The target is ADP-ribose 1''-phosphate phosphatase from leotiomyceta.

Target sequence: MLALAKHRGNIFAAPDHTVLIHACNTQGKWGAGIAAAFKTAYPNAFAAYRTHCLSGTGPVQTGTCLLIEPCEAGTAPKHWIACLFTSARYGRGRDAPGEILENTRLAVEDLLERLKGAEESGRSVGSLRMCMINSGKFGVPWARTETVLREVEVKEGYRGAVEIWDRQA

Starting minibinder sequence: SQEEEDERATRGMSLEELPEAVERLHEALMALIARNGGRNTAALEARRGRYIRRFLELWDEEQ

Structure prediction before any mutation:
Amino acid sequence: MLALAKHRGNIFAAPDHTVLIHACNTQGKWGAGIAAAFKTAYPNAFAAYRTHCLSGTGPVQTGTCLLIEPCEAGTAPKHWIACLFTSARYGRGRDAPGEILENTRLAVEDLLERLKGAEESGRSVGSLRMCMINSGKFGVPWARTETVLREVEVKEGYRGAVEIWDRQA
Amino acid sequence: SQEEEDERATRGMSLEELPEAVERLHEALMALIARNGGRNTAALEARRGRYIRRFLELWDEEQ
Repeated sequence: MLALAKHRGNIFAAPDHTVLIHACNTQGKWGAGIAAAFKTAYPNAFAAYRTHCLSGTGPVQTGTCLLIEPCEAGTAPKHWIACLFTSARYGRGRDAPGEILENTRLAVEDLLERLKGAEESGRSVGSLRMCMINSGKFGVPWARTETVLREVEVKEGYRGAVEIWDRQA
Repeated sequence: SQEEEDERATRGMSLEELPEAVERLHEALMALIARNGGRNTAALEARRGRYIRRFLELWDEEQ
């Protein structure tokens, strides 16, 4: 079972190689809420996310994760950006809450697989930080997402702990 | 210095203004890389980093 630890503070103020995890649409847009902060702070990661959404061989599937290796230029923080595709769209066109929740479970399982692969390839992978996903433009109360996250099965040898970072409550 | 000028400029900028400034610096950096094969980018990278850092400080204080 996935272990969750609550933290209060700025998710972006993290050591190098920390994995910053957020929920994403499949439309290639980080336009509002914390997604806009991710775009501003990690523009090269945003470009990779957008290319993934718009230039692939087929539609990006919900219930998957795009794991982006640290790619910002120069002295920028070396953070992994993990995009959980929990809904195809947001706002009025968003997927139903039950679909978003099932996609969350599947996308986190995919993330754990990708992190295992990154570690086996010799990459430096730090702690996992997740914002309070799905509660903004996707419209799912955090408590429901938290329940689903705690039910994620963790394979032996895989990452099994995620820090949940909440701005000041 | 450029660092001092950026400190003064960003101190007066809002959460709405900083993303536009970061985007301009990012576009300039990408254009420089495309034009010069990545040479002489350190100063522009440092500027973009200072603007991003200021944005994240304000985000932490206001969001």

All structures and effects on binding described here are computed predictions, not experimental measurements.

## Mutant 1: T41A

T41A is predicted to be harmful, and the starting design remains the current lead. The binder's Thr41, in helix 3, has no lasting contact with the target, yet with alanine there the complex can no longer be modelled reliably. The contacts do not explain this, although the threonine may help to organize the binder's own fold.

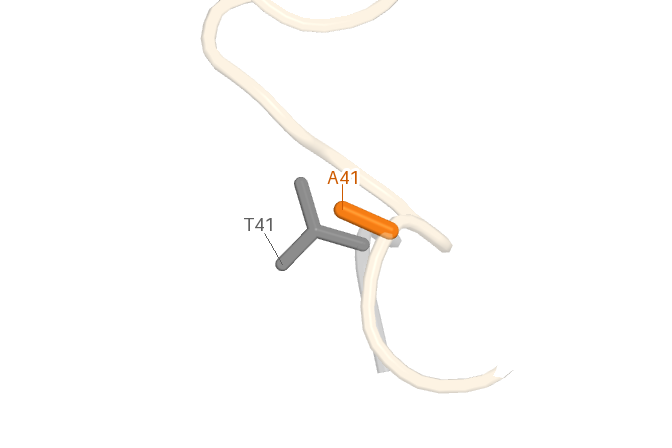
T41A, with no target residue near enough to draw; close-ups show the old side chain in gray, the new one in orange and any target residues in blue. The close-ups each come from a single predicted structure, whose polar contacts are dashed; a bond that most other predictions lack is treated as absent in the text.

## Mutant 2: G49Q

With G49Q the modelled interface is essentially unchanged, so the replacement is not kept. The binder's Gly49, in helix 3, makes no stable contact, whereas glutamine reaches Ala76 in a target loop. There is evidently room for a side chain, but a flexible polar group resting on a methyl group seems to add little.

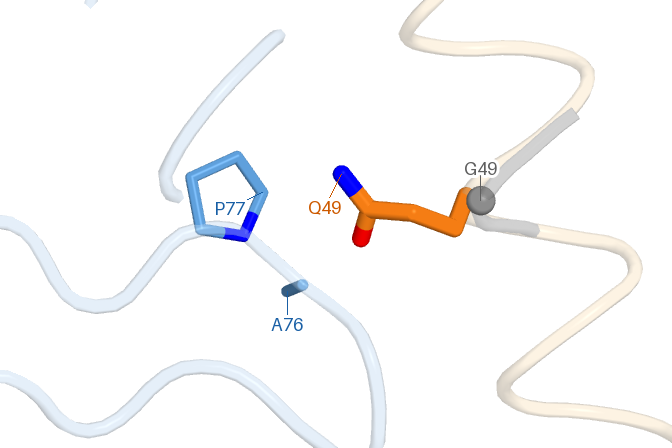
G49Q beside target Ala76 and Pro77.

## Mutant 3: D60E

D60E is predicted to be harmless, and the current lead stands. Near the end of helix 3, the binder's Asp60 lies against target Asn10. The longer glutamate keeps that contact and adds a hydrogen bond to the same residue. Such a bond may do little more than replace one to water.

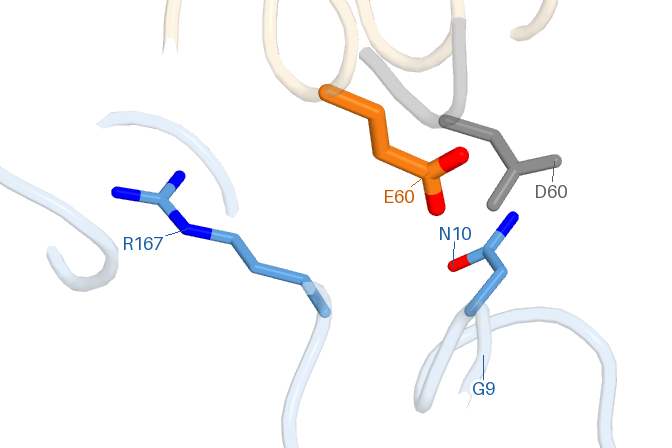
D60E with target Gly9, Asn10 and Arg167.

## Mutant 4: L44A

L44A makes no appreciable difference to the prediction and is set aside. Neither leucine nor alanine at this helix 3 position engages the target consistently, so trimming the side chain sacrifices no interface packing.

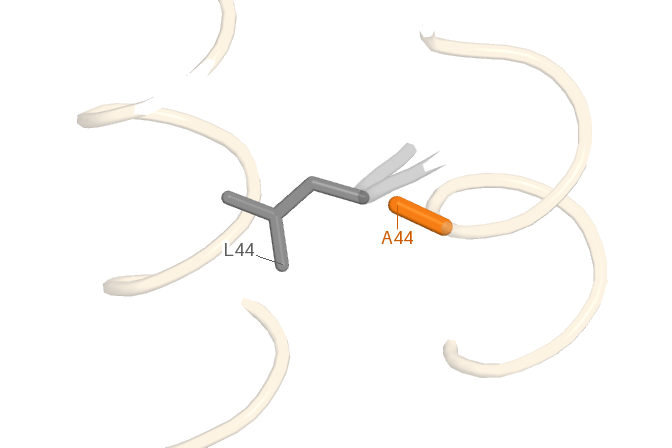
L44A, with no target residue close enough to be shown.

## Mutant 5: R11Q/E45M/R48Y/L56I

The modelled interface improves with R11Q/E45M/R48Y/L56I, and this mutant becomes the current lead. Binder position 11, in helix 1, has no regular contact before or after. In helix 3, Glu45 lay against target Ala73 and Gly74, and methionine keeps only Gly74. Arg48 merely grazed target Pro43, Glu72 and Ala73, whereas tyrosine rests on Pro43, a common pairing of aromatic and proline rings. Ile56 retains the leucine's contacts with target Phe12 and Ala41, adds Ala13, and hydrogen-bonds through its backbone to Asn10.

Elsewhere, the binder's Ile52 gains target Pro77, its Phe55 gains target Ala41, and its Arg53 bonds to the backbone of target Thr75. Helix 3 appears more fully seated, but no single replacement can be given the credit.

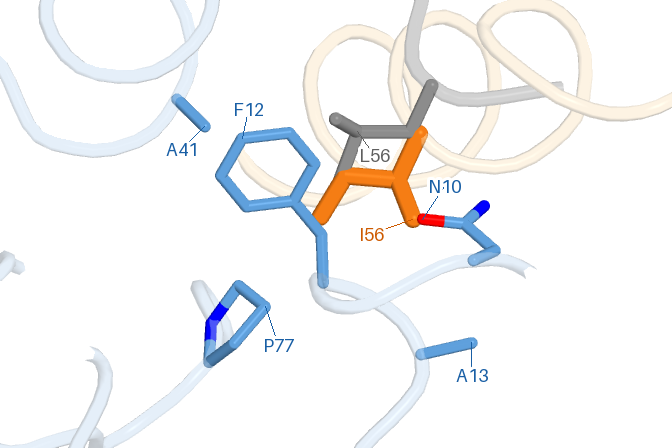
L56I among target Asn10, Phe12, Ala13, Ala41 and Pro77.

## Mutant 6: M45D

M45D is predicted to be helpful and is carried forward. Like the methionine, the binder's Asp45 sits against target Gly74, but its backbone now also forms a hydrogen bond to Thr75. Binder Leu29 gains target Ala73, while binder Ile56 loses target Ala41. A short polar side chain plausibly lets the helix approach this loop, which offers backbone groups and a hydroxyl but little nonpolar surface for a methionine.

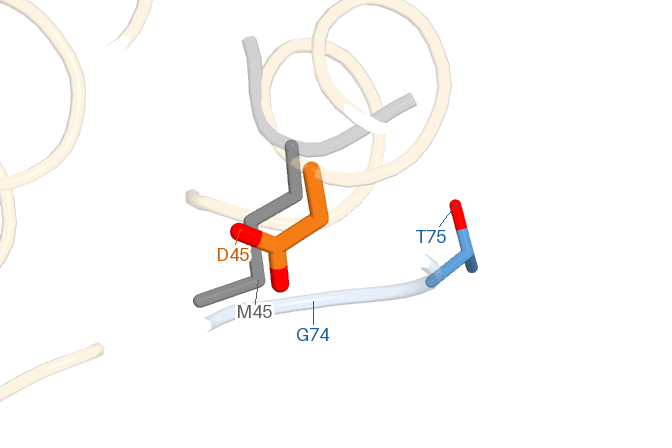
M45D next to target Gly74 and Thr75.

## Mutant 7: A46P

The prediction hardly moves with A46P, which is not retained. The binder's Ala46 only brushes target Thr75, and proline has no persistent contact. The neighboring Asp45 gains hydrogen bonds from its side chain to the backbone and hydroxyl of target Thr75. Proline often disturbs a helix, but here any such cost is either small or offset.

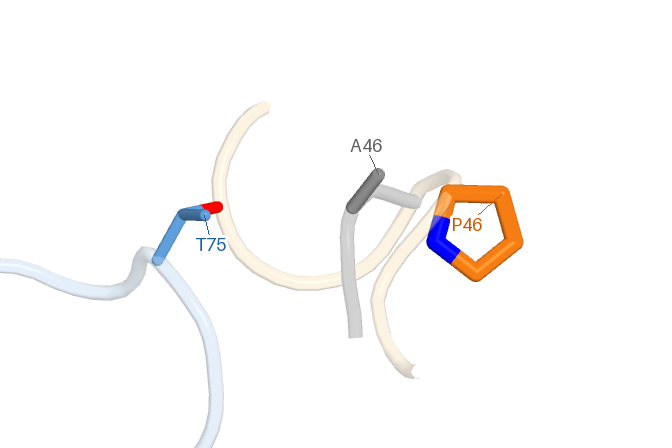
A46P near target Thr75.

## Mutant 8: D60S

D60S is harmless in the model, leaving the current lead in place. Serine touches target Asn10 as the aspartate does, and the binder's Asp45 gains a bond to the backbone of target Thr75. Together with D60E, this suggests that neither length nor negative charge is critical at binder position 60 in these designs.

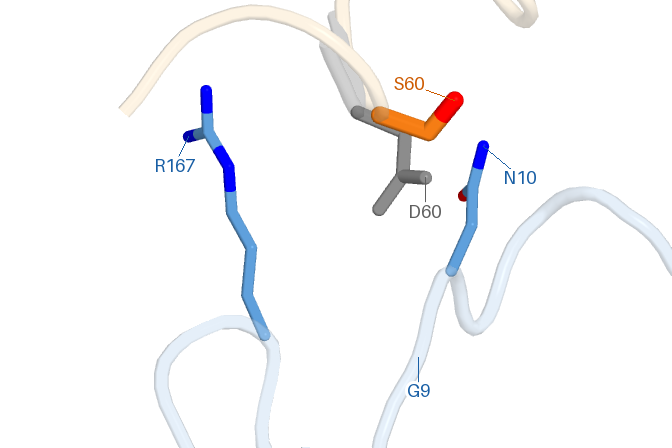
D60S with target Gly9, Asn10 and Arg167.

## Mutant 9: M30Q/G49L/E57A/W59Y

With M30Q/G49L/E57A/W59Y the modelled interface deteriorates sharply, and the mutant is dropped. No dependable pose emerges, so only the old contacts can be read. The binder's Met30 skims target Asn44 and Ala73, its Gly49 skims Thr75 and Ala76, and its Glu57 has no stable partner. Trp59, by contrast, covers target Asn10, Phe12, Ile34, Ala37 and Arg167, and bonds to Arg167 through its backbone. Exchanging this broad indole for a smaller ring is the natural suspect, though the other replacements may contribute.

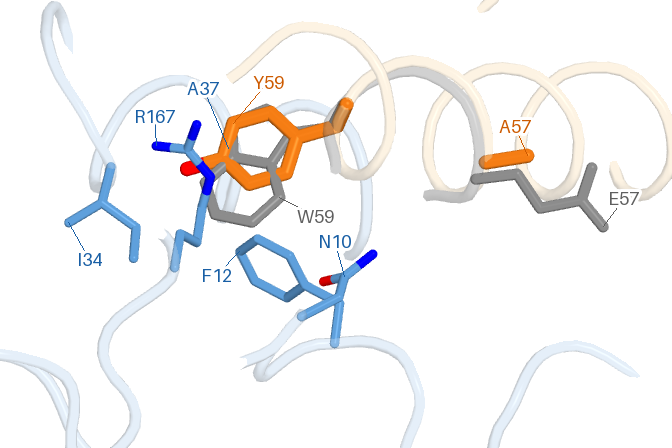
W59Y and E57A, with target Asn10, Phe12, Ile34, Ala37 and Arg167.

## Mutant 10: W59N

W59N is predicted to be harmful and is not kept. The binder's Asn59 preserves the backbone hydrogen bond to target Arg167 but none of the tryptophan's packing. Farther away, binder Leu29 leaves target Ala73, and binder Asp45 loses its backbone bond to target Thr75. A small amide presumably cannot cover the nonpolar patch formed by target Phe12, Ile34 and Ala37, and the loosening seems to spread along the interface.

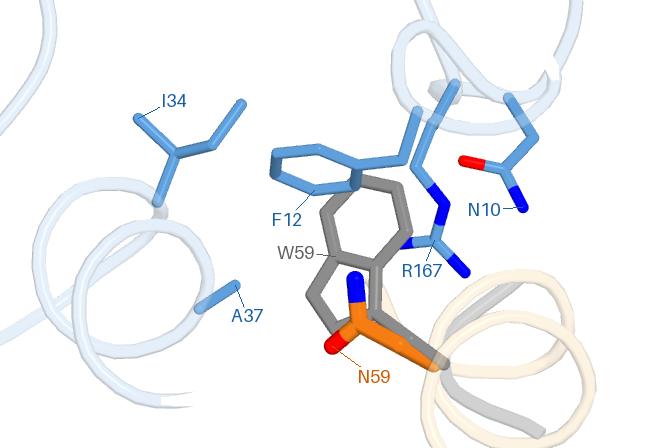
W59N facing target Asn10, Phe12, Ile34, Ala37 and Arg167.

## Mutant 11: F55L

The model rates F55L as very harmful, so phenylalanine stays. The binder's Phe55, one turn from Trp59, lies across Ala37, Thr40 and Ala41 on a target helix. With leucine, no credible complex is obtained. These small target side chains probably form a shallow surface that a flat ring covers better than a branched aliphatic group. Hydrophobicity alone does not appear sufficient.

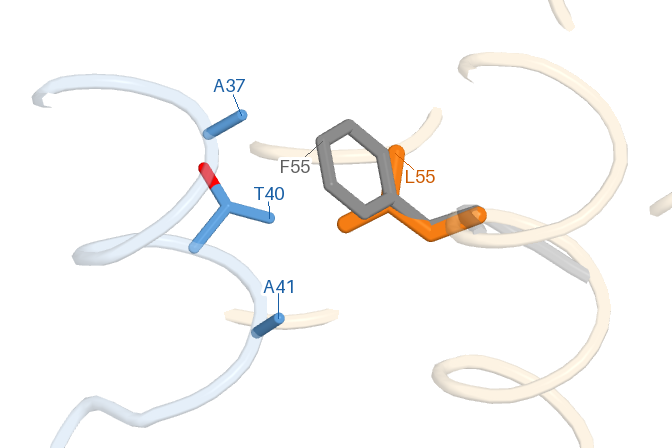
F55L laid onto the earlier design's pose, with target Ala37, Thr40 and Ala41.

## Mutant 12: I56M

Under I56M the modelled interface deteriorates, and the current lead is unchanged. Methionine keeps the isoleucine's contact with target Phe12 and its backbone bond to Asn10, but trades Ala13 for Tyr42 and Pro77. The binder's Asp45 also gains hydrogen bonds to target Thr75. The added contacts do not account for the decline; perhaps the long, flexible chain fits less snugly than a compact, branched one.

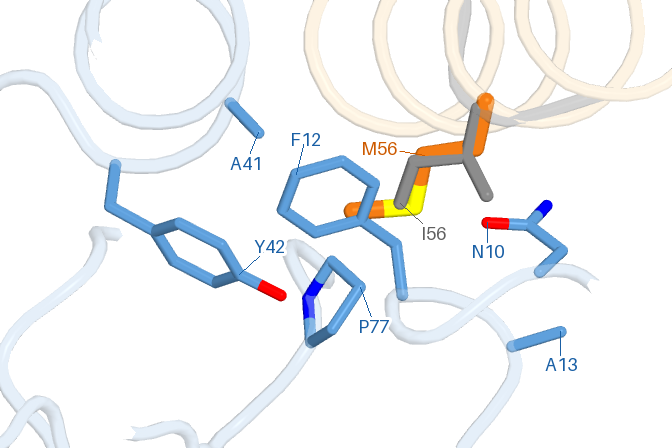
I56M among target Asn10, Phe12, Ala13, Ala41, Tyr42 and Pro77.

## Mutant 13: I56A

I56A is predicted to be severely harmful and is discarded. The binder's Ile56 nestles against target Phe12 and Ala13, whereas the alanine mutant cannot be placed on the target with any certainty. A lone methyl group likely leaves a gap beside Phe12. Considering methionine as well, this position seems to need both nonpolar bulk and a suitable shape.

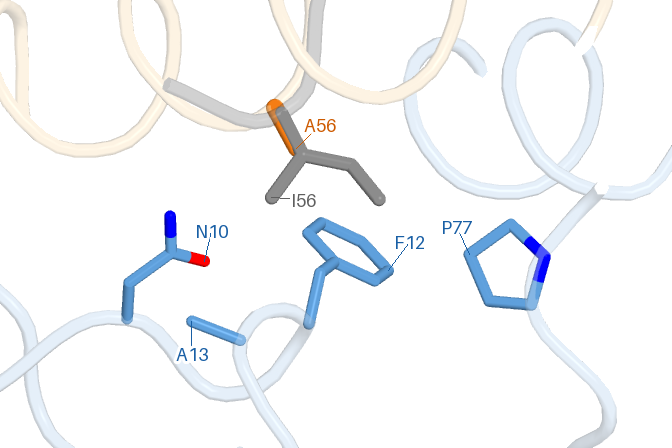
I56A laid onto the earlier design's pose, with target Asn10, Phe12, Ala13 and Pro77.

## Mutant 14: L29I/M30I/Y48P/W59H

L29I/M30I/Y48P/W59H brings a large deterioration of the modelled interface and is not pursued. The pose is too uncertain to assign new contacts. In the current lead, binder Leu29 touches target Ala73, binder Met30 makes only glancing contact, and binder Tyr48 now rests on target Ala76. Proline removes that tyrosine ring and may bend helix 3, while histidine is smaller and more polar than the binder's Trp59. The loss agrees with the W59N result, but the causes cannot be separated.

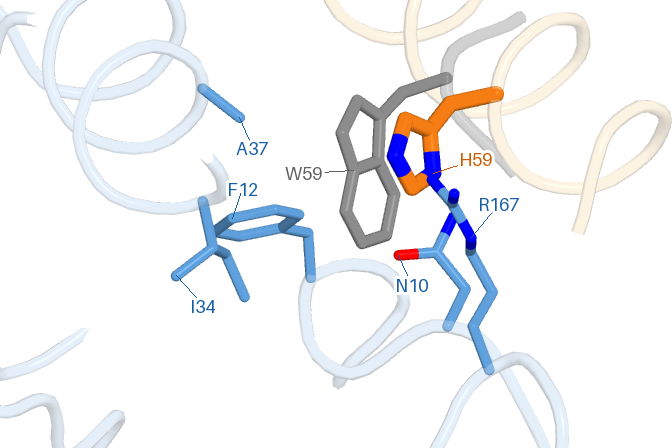
W59H laid onto the earlier design's pose, with target Asn10, Phe12, Ile34, Ala37 and Arg167.

## Mutant 15: I56L

The modelled interface improves greatly with I56L, which restores the starting residue and gives a new current lead. Leucine keeps target Phe12 and regains Ala41, giving up Ala13 and the backbone bond to Asn10. The binder's Asp45 gains a backbone-to-backbone bond with target Thr75, and its Asp60 now contacts and hydrogen-bonds to target Arg167. Meanwhile, binder Trp59 loses target Asn10 and its own bond to Arg167, and binder Pro19 leaves target Thr40.

Leucine branches one carbon farther from the backbone than isoleucine, which may suit both the helix and the space between target Phe12 and Ala41. In hindsight, mutant 5 probably improved despite L56I.

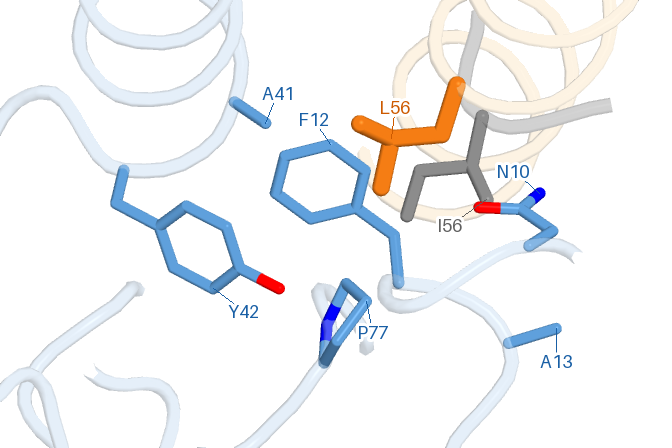
I56L among target Asn10, Phe12, Ala13, Ala41, Tyr42 and Pro77.

## Mutant 16: V22A

V22A is harmful by prediction, and valine is retained. From helix 2, the binder's Val22 leans on target Thr40, which alanine no longer reaches. Binder Pro19 returns to Thr40, and binder Asp45 exchanges its backbone-to-backbone bond with target Thr75 for side-chain bonds. These adjustments apparently fail to make up for the valine's nonpolar contact.

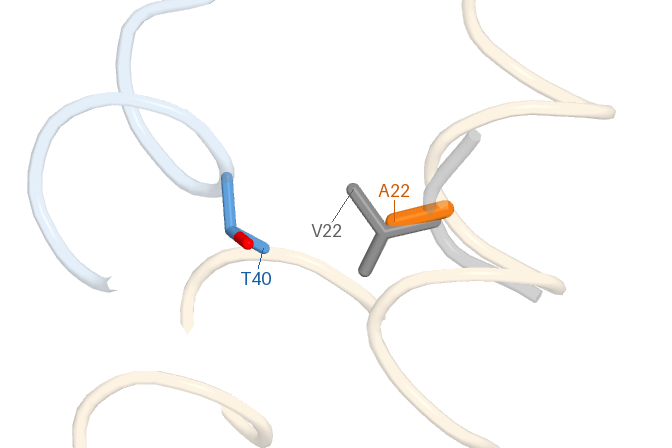
V22A beside target Thr40.

## Mutant 17: E27D/D45E/Y48K/G49S

E27D/D45E/Y48K/G49S is predicted to be very harmful, so the current lead stands. Binder position 27 has no lasting contact either way, and Ser49 grazes target Thr75 and Ala76 just as glycine does. Glu45 still touches target Gly74 but lacks the aspartate's backbone bonds to Thr75. Lys48 gives up the tyrosine's hold on target Ala76 and only brushes Pro43 and Glu72.

The binder also loses the bond from its His26 to target Asn44, along with the contacts of its Leu29 with Ala73 and its Ile52 with Pro77, although its Trp59 regains a backbone bond to Arg167. The grip on the target loop around Thr75 seems to slacken. D45E and Y48K are the likeliest causes, but neither is tested alone.

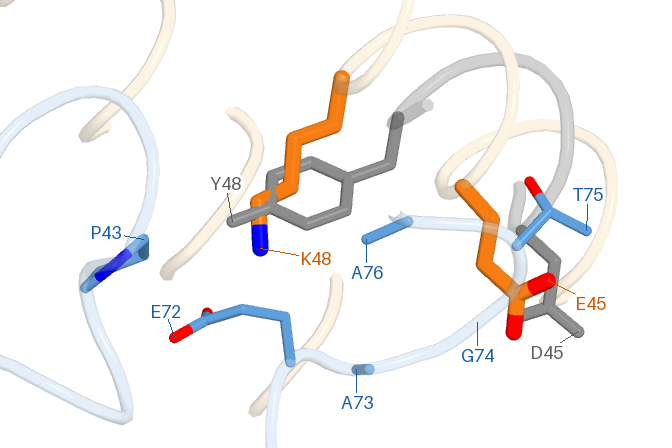
D45E and Y48K, with target Pro43, Glu72, Ala73, Gly74, Thr75 and Ala76.

## The final design

The best design overall is mutant 15, which differs from the start by R11Q/E45D/R48Y. Its interface is modelled with confidence and is predicted to be far better than the starting one.

Final sequence: SQEEEDERATQGMSLEELPEAVERLHEALMALIARNGGRNTAALDARYGRYIRRFLELWDEEQ

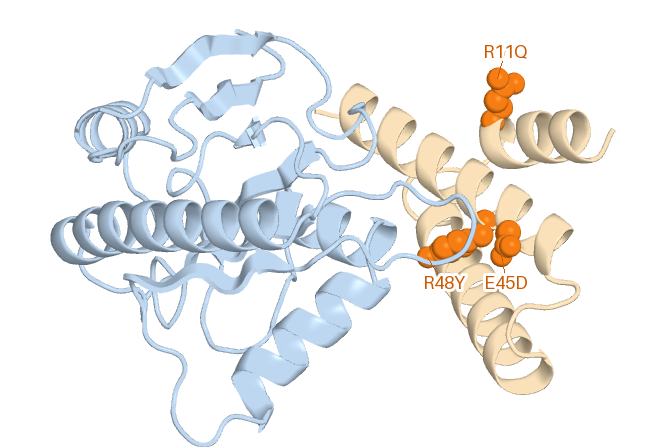
The whole final complex, with the target in pale blue, the binder in pale orange and the side chains that differ from the start as orange spheres.

## What the target wants

The predictions favor a nonpolar core on binder helix 3. Phe55 lays an aromatic ring across target Ala37, Thr40 and Ala41. Leu56 fits against target Phe12 and Ala41, and does better than isoleucine, which in turn surpasses methionine and alanine. Trp59 supplies a large ring system for target Phe12, Ile34 and Ala37. From helix 2, Val22 adds useful packing on target Thr40.

At the target loop from Ala73 to Pro77, the predictions favor a short aspartate at binder position 45, whose backbone bonds to Thr75. Binder Leu29, Tyr48, Ile52 and Arg53 also line this loop, and binder His26 bonds to target Asn44, though their individual worth is untested. Binder Asp60 ends in a salt bridge with target Arg167, but earlier designs accept glutamate or serine there. Single replacements at binder positions 44, 46 and 49 are likewise tolerated.

The predictions argue against shrinking binder residues 22, 55, 56 or 59, against methionine at 45 or 56, and against alanine in place of the binder's Thr41, despite its lack of contacts. Extra hydrogen bonds alone bring no dependable predicted gain; the better designs combine them with well-fitted nonpolar side chains.